# Fitting a minibinder to a GrpB family protein

How do you grip a surface where oily and aromatic side chains lie among charged ones? Covering the nonpolar parts can pay, but a charge pulled out of water needs a partner in return. That is the problem posed by our target, a GrpB family protein from the Parcubacteria group. The structures here, and every verdict on whether binding rises, falls or holds, come from computation rather than measurement.

Target sequence: MKELDKNIKRKYSFSEYDPNWKAQFSSIENFLTNIFGNKATKIEHVGSTSIEGMKAKPLIDVLVAVEKVEAFDKEKQAIVEAGYEWGENYIAPNTLLFFKLGPDGEKLENIHVCEIESAKARQFIIMRDYLRTHPEKARDYSDLKQRNVELYPNDYPAYREAKTAFLNQLELEAYEWFKTIRLDIRI

Starting binder, 66 residues: SEITKEEAIELIEELIELAKEYGNEVGVERLEKALKEHPDDLEKLKRAIRVAVHVYLDDDVRFFLS

Predicted structure:
Amino acid sequence: MKELDKNIKRKYSFSEYDPNWKAQFSSIENFLTNIFGNKATKIEHVGSTSIEGMKAKPLIDVLVAVEKVEAFDKEKQAIVEAGYEWGENYIAPNTLLFFKLGPDGEKLENIHVCEIESAKARQFIIMRDYLRTHPEKARDYSDLKQRNVELYPNDYPAYREAKTAFLNQLELEAYEWFKTIRLDIRI
Amino acid sequence: SEITKEEAIELIEELIELAKEYGNEVGVERLEKALKEHPDDLEKLKRAIRVAVHVYLDDDVRFFLS
């Protein structure tokens, strides 16, 4: 119980938008380009740190979009040797997740390898692009996160749970927006 | 002080029960496998804990907006 609480109810970092997040993504992008080469159709900065002005945990989310998920044994080995951990086949057989922890045990980076035509890759891009083009929604989400940090500064699961209803509604809005625009969004 | 093997095993057993409550079948399978295959390997037990905490039981991975 106490050990479970220490590992589950944990402190987490939260900050103003940091322009250095772009540079951190660029370093990860270069690293992954060298590993995946032509197998990566796109390597994208996604998640909250990809949205200028967004308050967030300083956790860089990266999408590696591929035509088809393979075994990727050499790529997995290179990523793990660089200090990441393989999250195994948690989400689906055609998805890979790697994460990197800092010295305090905080998650610093997620690398998501997804097929370019997958629902997951589309969700990453649509949510990012919706928030990038709707500053009022980005501000609303940023303010919600700030309030949740103030309510739950030492309880990461409570912080996350308190934003779930907003995120569910935001997703519905983002997909409806995507249907009404005439952009040809390629993953 | 550093977690002992006995404490790591107990924590994994608790994480298994939490994963069952969440309906996370992959998390249960992977944590049970770690206990079966590596009961005396503290570093592998600690890795299983980190994956459970940061992947299986971290819903931010599912919503993609931290």
């Amino acid at each position: 119980m106490k050990e479970l609480d220490k590992n589950i109810k944990r402190k987490y970092s939260f900050s103003e938008y940091d322009p250095n997040w772009k540079a951190q993504f660029s370093s990860i992008e270069n690293f992954l380009t060298n590993i995946f080469g032509n197998k990566a159709t796109k390597i994208e900065h996604v998640g909250s740190t990809s949205i200028e002005g967004m308050k967030a945990k300083p956790l860089i989310d990266v999408l590696v979009a591929v035509e088809k998920v393979e075994a990727f044994d050499k790529e997995k080995q290179a990523i793990v040797e660089a200090g990441y951990e393989w999250g195994e086949n948690y989400i689906a057989p055609n998805t890979l997740l790697f994460f990197k922890l800092g010295p305090d045990g905080e998650k610093l980076e997620n690398i998501h390898v997804c097929e370019i035509e997958s629902a997951k890759a589309r969700q990453f891009i649509i949510m990012r692009d919706y928030l990038r083009t709707h500053p009022e929604k980005a501000r609303d989400y940023s303010d919600l996160k700030q309030r949740n940090v103030e309510l739950y500064p030492n309880d990461y699961p409570a912080y996350r749970e308190a934003k779930t209803a907003f995120l569910n509604q935001l997703e519905l809005e983002a997909y409806e927006w995507f249907k009404t625009i005439r952009l040809d969004i390629r993953i | 002080s550093e977690i002992t093997k006995e404490e790591a095993i107990e924590l994994i057993e608790e994480l298994i029960e939490l994963a069952k409550e969440y309906g996370n079948e992959v998390g249960v399978e992977r944590l049970e496998k770690a206990l079966k295959e590596h009961p005396d390997d503290l570093e592998k037990l600690k890795r299983a804990i980190r994956v459970a905490v940061h992947v299986y039981l971290d819903d931010d991975v599912r919503f993609f907006l931290s």

Each candidate is made by changing the binder in the best design so far, and is then compared with that design.

## Arg30Lys/Arg62Trp

Arg30, in the binder's second helix, forms a salt bridge with target Glu88. Arg62, in its fourth, only grazes target Tyr90 and Gln123. What does Arg30Lys/Arg62Trp do to complex formation?

Prediction: Complex formation is essentially unaffected, and the starting design stays.

Lys30 scarcely reaches Glu88, while Trp62 rests on target Ile91 and its backbone hydrogen-bonds to target Lys120. Gains and losses may cancel, or neither may matter much.

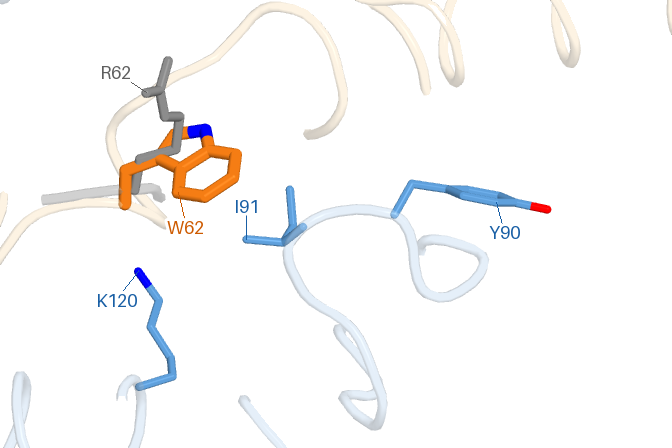
Arg62Trp near target Tyr90, Ile91 and Lys120, with the old side chain gray, the new one orange and target residues blue. The close-ups each come from a single predicted structure, whose polar contacts are dashed; the discussion ignores those that don't recur across predictions.

## Tyr56Phe/Asp59Tyr

Tyr56, in the third helix, hydrogen-bonds to target Glu88 and leans on target Tyr90. Asp59, in the fourth, lies against target Arg160. In your opinion, does Tyr56Phe/Asp59Tyr push affinity up or down?

Prediction: Neither direction, it seems, so we keep neither change.

Without the hydroxyl, Phe56 makes no lasting contact. Tyr59 covers target Pro157 and Arg160, which may make up the difference.

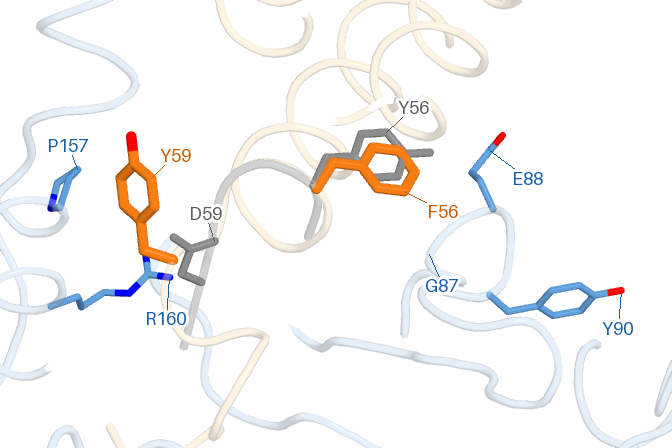
Tyr56Phe/Asp59Tyr with target Glu88, Tyr90, Pro157 and Arg160.

## Asp58His

Asp58, in a binder loop, forms salt bridges with target Lys107 and Arg160 and hydrogen-bonds to target Tyr156. True or false: Asp58His strengthens binding.

Prediction: False; binding is essentially unchanged, and Asp58 stays.

His58 gives up those bonds and settles against Tyr156. Salt bridges often gain little over leaving both charges in water, which may be why these seem dispensable.

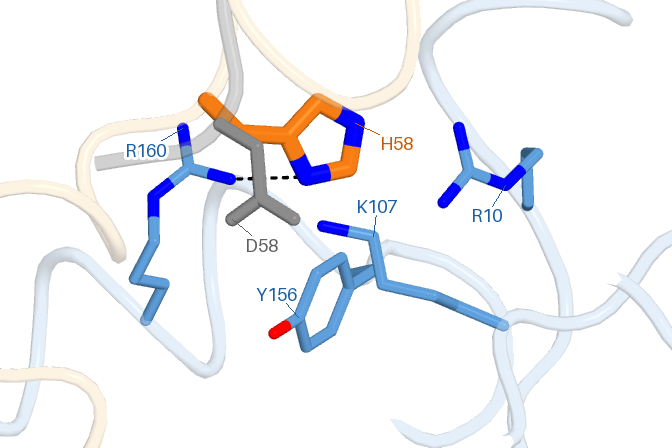
Asp58His among target Arg10, Lys107, Tyr156 and Arg160.

## Asn24Met/Arg50Gln

Asn24, in a loop, touches target Tyr90. Arg50, in the third helix, pairs with target Glu85 and lies along target Leu101. How does complex formation respond to Asn24Met/Arg50Gln?

Prediction: Complex formation is disfavoured, and the candidate is dropped.

The binder cannot be placed reliably, so there are no new contacts to read. Losing the charge opposite Glu85 is a plausible cause, but Met24 could be responsible too.

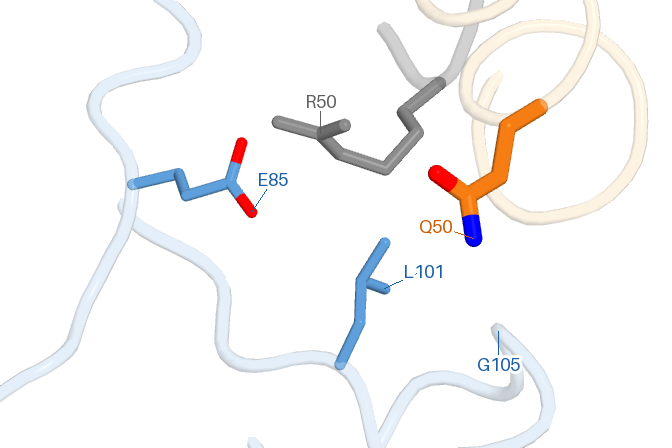
Arg50Gln with target Glu85, Leu101 and Gly105.

## Val51Thr

Val51, in the third helix, sits against target Phe99. Which way would you expect Val51Thr to move affinity?

Prediction: Down, so valine stays.

The modelled binding mode becomes uncertain. Threonine has nearly valine's shape but swaps a methyl for a hydroxyl, so the likely cost is putting a polar group against an aromatic ring with little to repay the lost water.

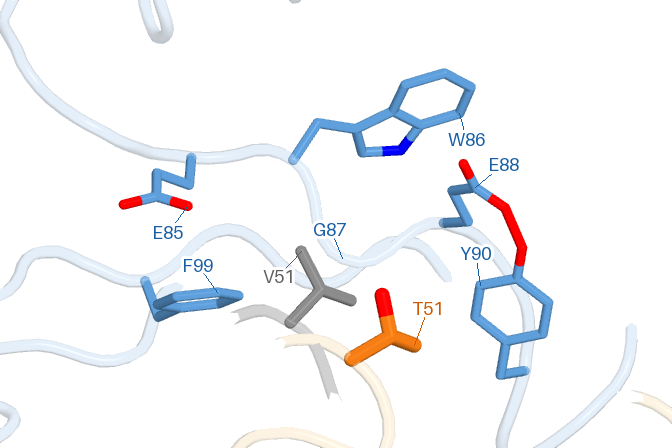
Val51Thr near target Glu88, Tyr90 and Phe99.

## Arg62Lys

Return to Arg62, at the fringe of target Tyr90 and Gln123. True or false: Arg62Lys strengthens binding.

Prediction: True, binding improves. This becomes the best design so far.

The backbone of Lys62 hydrogen-bonds to target Lys120 and Gln123, and the residue also bonds to target Asn168. Next door, binder Phe63 gains contact with target Met127 and Glu171. The charge is unchanged, so perhaps the slimmer side chain lets this helix seat better.

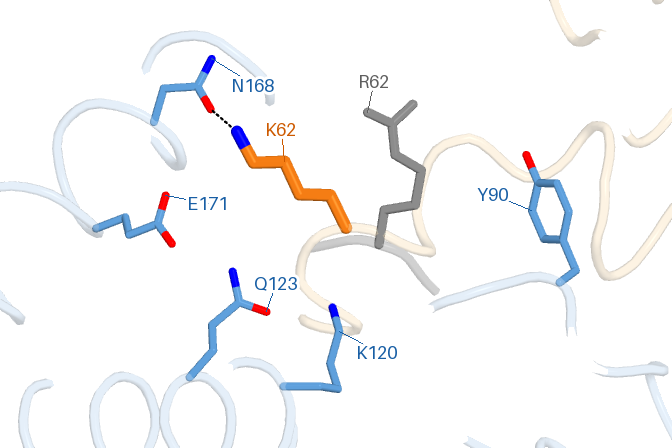
Arg62Lys with target Lys120, Gln123, Asn168 and Glu171.

## His54Lys/Phe64Arg

His54, in the third helix, nestles against target Phe99, Leu101 and Lys107. Phe64, in the binder's tail, meets target His112 and Phe124. What do you foresee for complex formation with His54Lys/Phe64Arg?

Prediction: Complex formation is strongly disfavoured, and both changes are discarded.

No dependable arrangement of the complex emerges. Each change puts a flexible, charged chain where a ring lay against largely nonpolar neighbours, and Lys54 might also repel target Lys107. We cannot divide the blame.

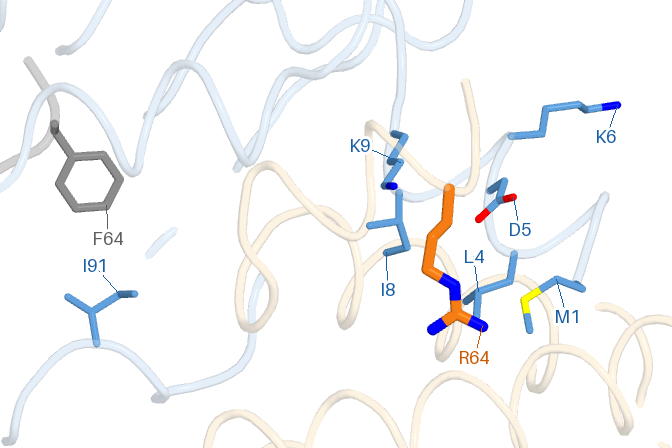
Phe64Arg, with the variant laid onto the earlier design's pose, near target Met1, Leu4, Ile8 and Ile91.

## Val26Thr/Arg50Asn

Val26, in the second helix, touches target Tyr90, and Arg50 still pairs with target Glu85 beside Leu101. Does Val26Thr/Arg50Asn raise or lower affinity?

Prediction: It lowers affinity, and we keep neither change.

Thr26 has no persistent partner. Asn50 hydrogen-bonds to Glu85 and touches target Phe99, but cannot form a salt bridge. Both neutral amides at position 50 have now appeared in poorer candidates, which suggests the arginine matters, though neither was tried alone.

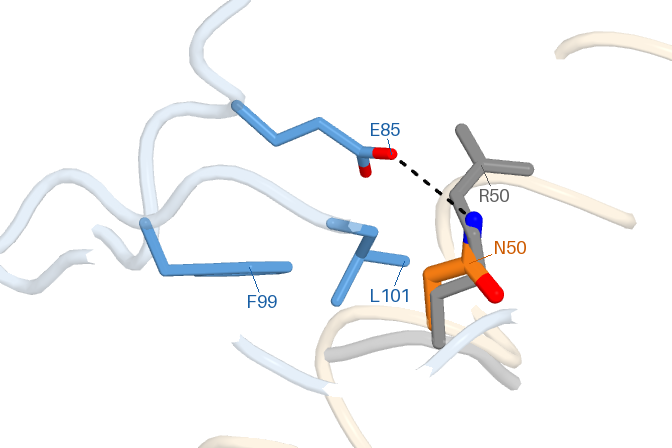
Arg50Asn with target Glu85, Phe99 and Leu101.

## Arg30Glu

Arg30 has its salt bridge with target Glu88, and glutamate reverses its charge. True or false: Arg30Glu strengthens binding.

Prediction: True, binding improves, and Glu30 joins Lys62 in the best design so far.

Glu30 holds no steady contact with the target, and binder Arg47 also loses its bridge to Glu88. Meanwhile binder Val55 reaches target Gly87, Tyr56 bonds to the backbone of Glu88, and Asp60 pairs with target Lys57. The benefit may come from this resettling. As Lys30 hinted, the original bridge seems unnecessary.

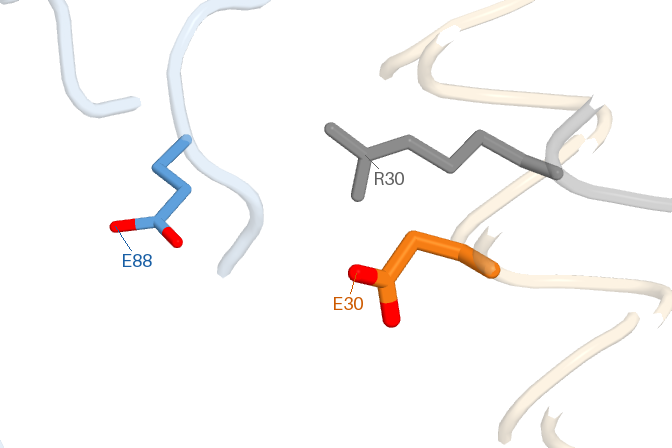
Arg30Glu and target Glu88.

## Val53Ala/Lys62Ala

Val53, in the third helix, just brushes target Asn7. Lys62 now lies on target Ile91, its backbone bonded to target Lys120. Predict the effect of Val53Ala/Lys62Ala on complex formation.

Prediction: Complex formation is strongly disfavoured, so both residues stay as they were.

Neither alanine keeps a regular contact, and backbone hydrogen bonds to target Met1 and Lys163 vanish elsewhere. Arginine, tryptophan and lysine were all tolerated at position 62, so it may need some reach, although trimming Val53 could also be costly.

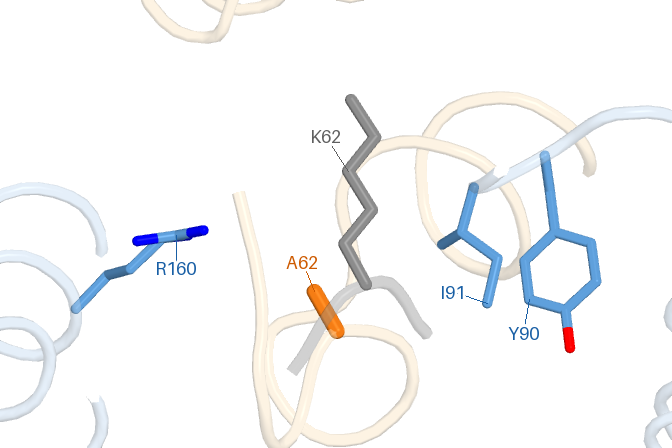
Lys62Ala near target Tyr90, Ile91 and Arg160.

## Arg47His/Ser66Tyr

Arg47, in the third helix, now only skims target Glu85. Ser66, the binder's last residue, bonds through its backbone to target Tyr159 and Lys163. What is your view of Arg47His/Ser66Tyr: affinity up or down?

Prediction: Down, and the candidate is set aside.

His47 hydrogen-bonds to Glu85, while Tyr66 bonds to target Asn110 and presses on target Lys57, Leu59, Asp61 and Tyr156. Yet the contacts that arrived with Glu30 disappear. New contacts may be a poor bargain when they displace existing ones.

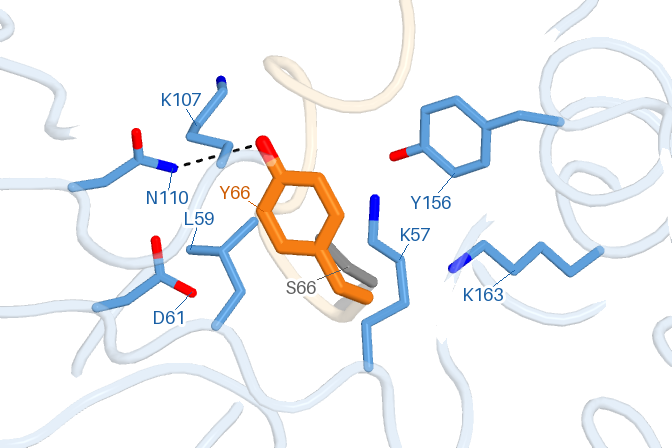
Ser66Tyr among target Lys57, Leu59, Asp61, Asn110 and Tyr156.

## Val26Ser/Phe64Leu

Val26 now sits just within reach of target Glu88 and Asn89, and Phe64 rests on target Gly47, Phe124 and Met127. True or false: Val26Ser/Phe64Leu strengthens binding.

Prediction: True, binding improves. Both changes enter the best design so far.

Ser26 remains as peripheral as valine was. Leu64 fits among target Val46, Asp61, His112 and Phe124, and makes a backbone-to-backbone hydrogen bond with target Ser48. A smaller nonpolar side chain may let the tail lie closer, though this pair does not isolate its effect.

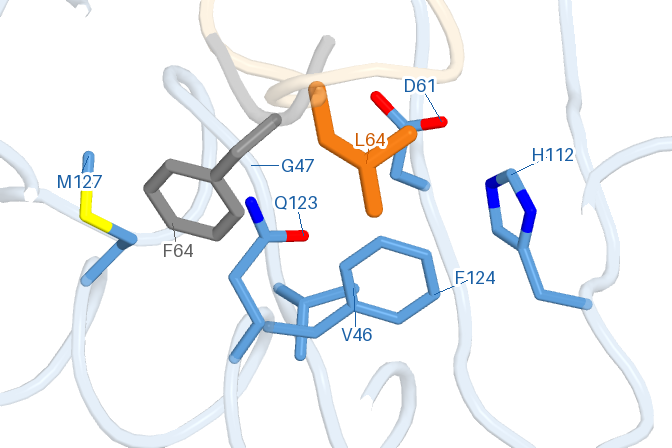
Phe64Leu with target Val46, Asp61, His112, Phe124 and Met127.

## Ile49Lys/Leu64Phe

Ile49, in the third helix, has no regular partner on the target, while Leu64 occupies the pocket just described. What happens to complex formation with Ile49Lys/Leu64Phe?

Prediction: Complex formation is strongly disfavoured, and we keep Ile49 and Leu64.

Lys49 hydrogen-bonds to target Asn7. Phe64 shifts to target Lys120, Gln123 and Phe124, giving up the bond to Ser48, and binder Phe63 loses target Met127 and Glu171. This fits a preference for leucine, but earlier designs tolerated Phe64, so Lys49 may share the cost, perhaps by disturbing the binder's own packing.

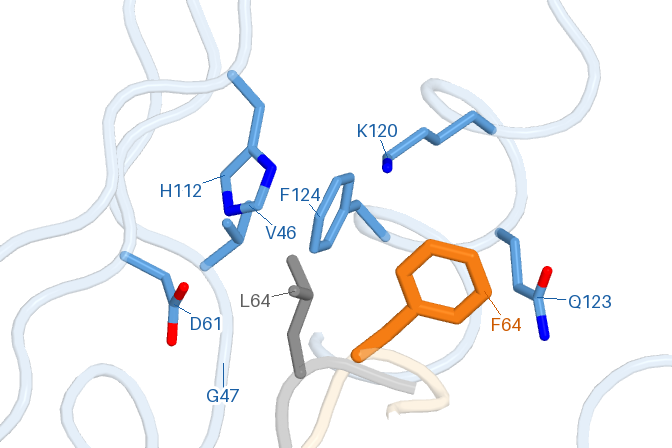
Leu64Phe with target Val46, His112, Lys120, Gln123 and Phe124.

## Val55Trp

Val55, in the third helix, is surrounded by target Gly87, Tyr90, Leu97 and Phe99. Would you say Val55Trp sends affinity up or down?

Prediction: Down, by a large margin, so valine stays.

Trp55 extends to target Ile91 and His112, but binder Tyr56 loses its backbone partner at target Glu88, and binder Asp58 and Asp60 part from target Lys107 and Lys57. The large ring probably nudges the helix out of position.

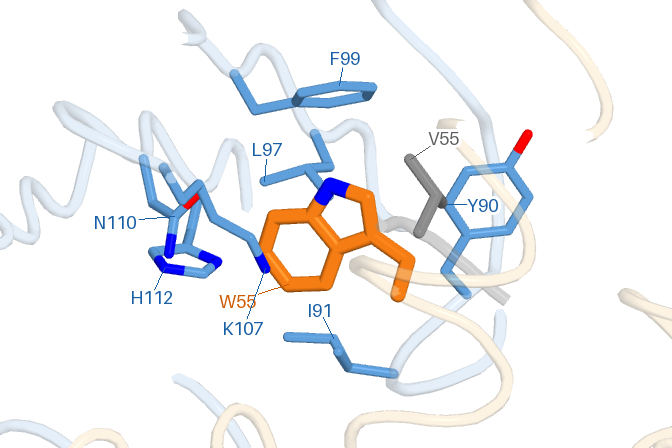
Val55Trp among target Tyr90, Ile91, Leu97, Phe99 and His112.

## Tyr22Lys/Ser26Val

Tyr22, in the first helix, makes no sustained contact with the target, and Ser26 only grazes target Glu88 and Asn89. True or false: Tyr22Lys/Ser26Val strengthens binding.

Prediction: True, binding improves, and both changes are kept.

Lys22 is likewise without a steady partner, and Val26 touches as lightly as serine did. The contacts do not explain this gain.

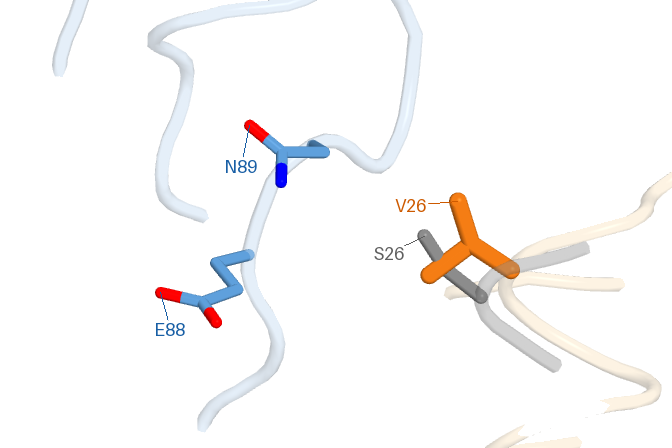
Ser26Val beside target Glu88 and Asn89.

## What this target wants

That last candidate is the best overall. It carries Tyr22Lys/Arg30Glu/Arg62Lys/Phe64Leu, with position 26 back at valine. It is predicted to bind far better than the starting design, and its interface is modelled with confidence.

Final binder: SEITKEEAIELIEELIELAKEKGNEVGVEELEKALKEHPDDLEKLKRAIRVAVHVYLDDDVKFLLS

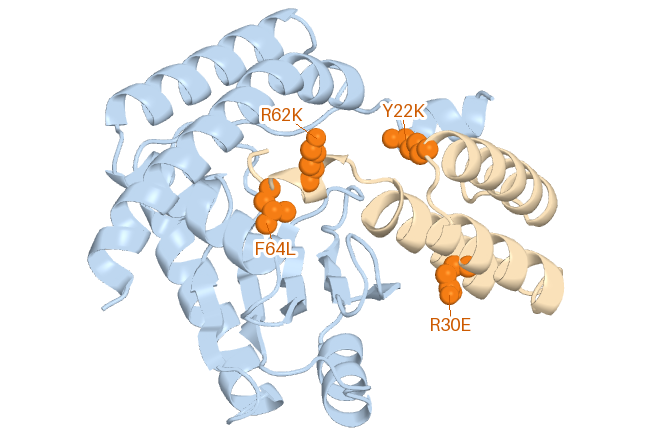
The whole final complex, with the target pale blue, the binder pale orange and side chains that differ from the start as orange spheres.

The predictions favor compact nonpolar side chains at binder positions 51 and 55, on the target patch around Tyr90, Leu97 and Phe99, with His54 and Tyr56 alongside. Paired changes also point to a long, positive residue at 50, facing target Glu85.

Toward the tail, they favor lysine at 62 and, less certainly, leucine at 64, against target His112 and Phe124. Binder Phe63 and Leu65 cover target Met127 and Leu167, while Leu11 and Leu15 in the first helix cover target Leu4. These carry much of the modelled interface, though none was varied.

Not every salt bridge deserves protecting: Asp58 appears replaceable, and glutamate is favored over arginine at 30. The clearest things to avoid are a hydroxyl at 51 and a bulky ring at 55. Paired changes also caution against positive charges at 49, 54 and 64, alanines at 53 and 62, and the combination of His47 with Tyr66.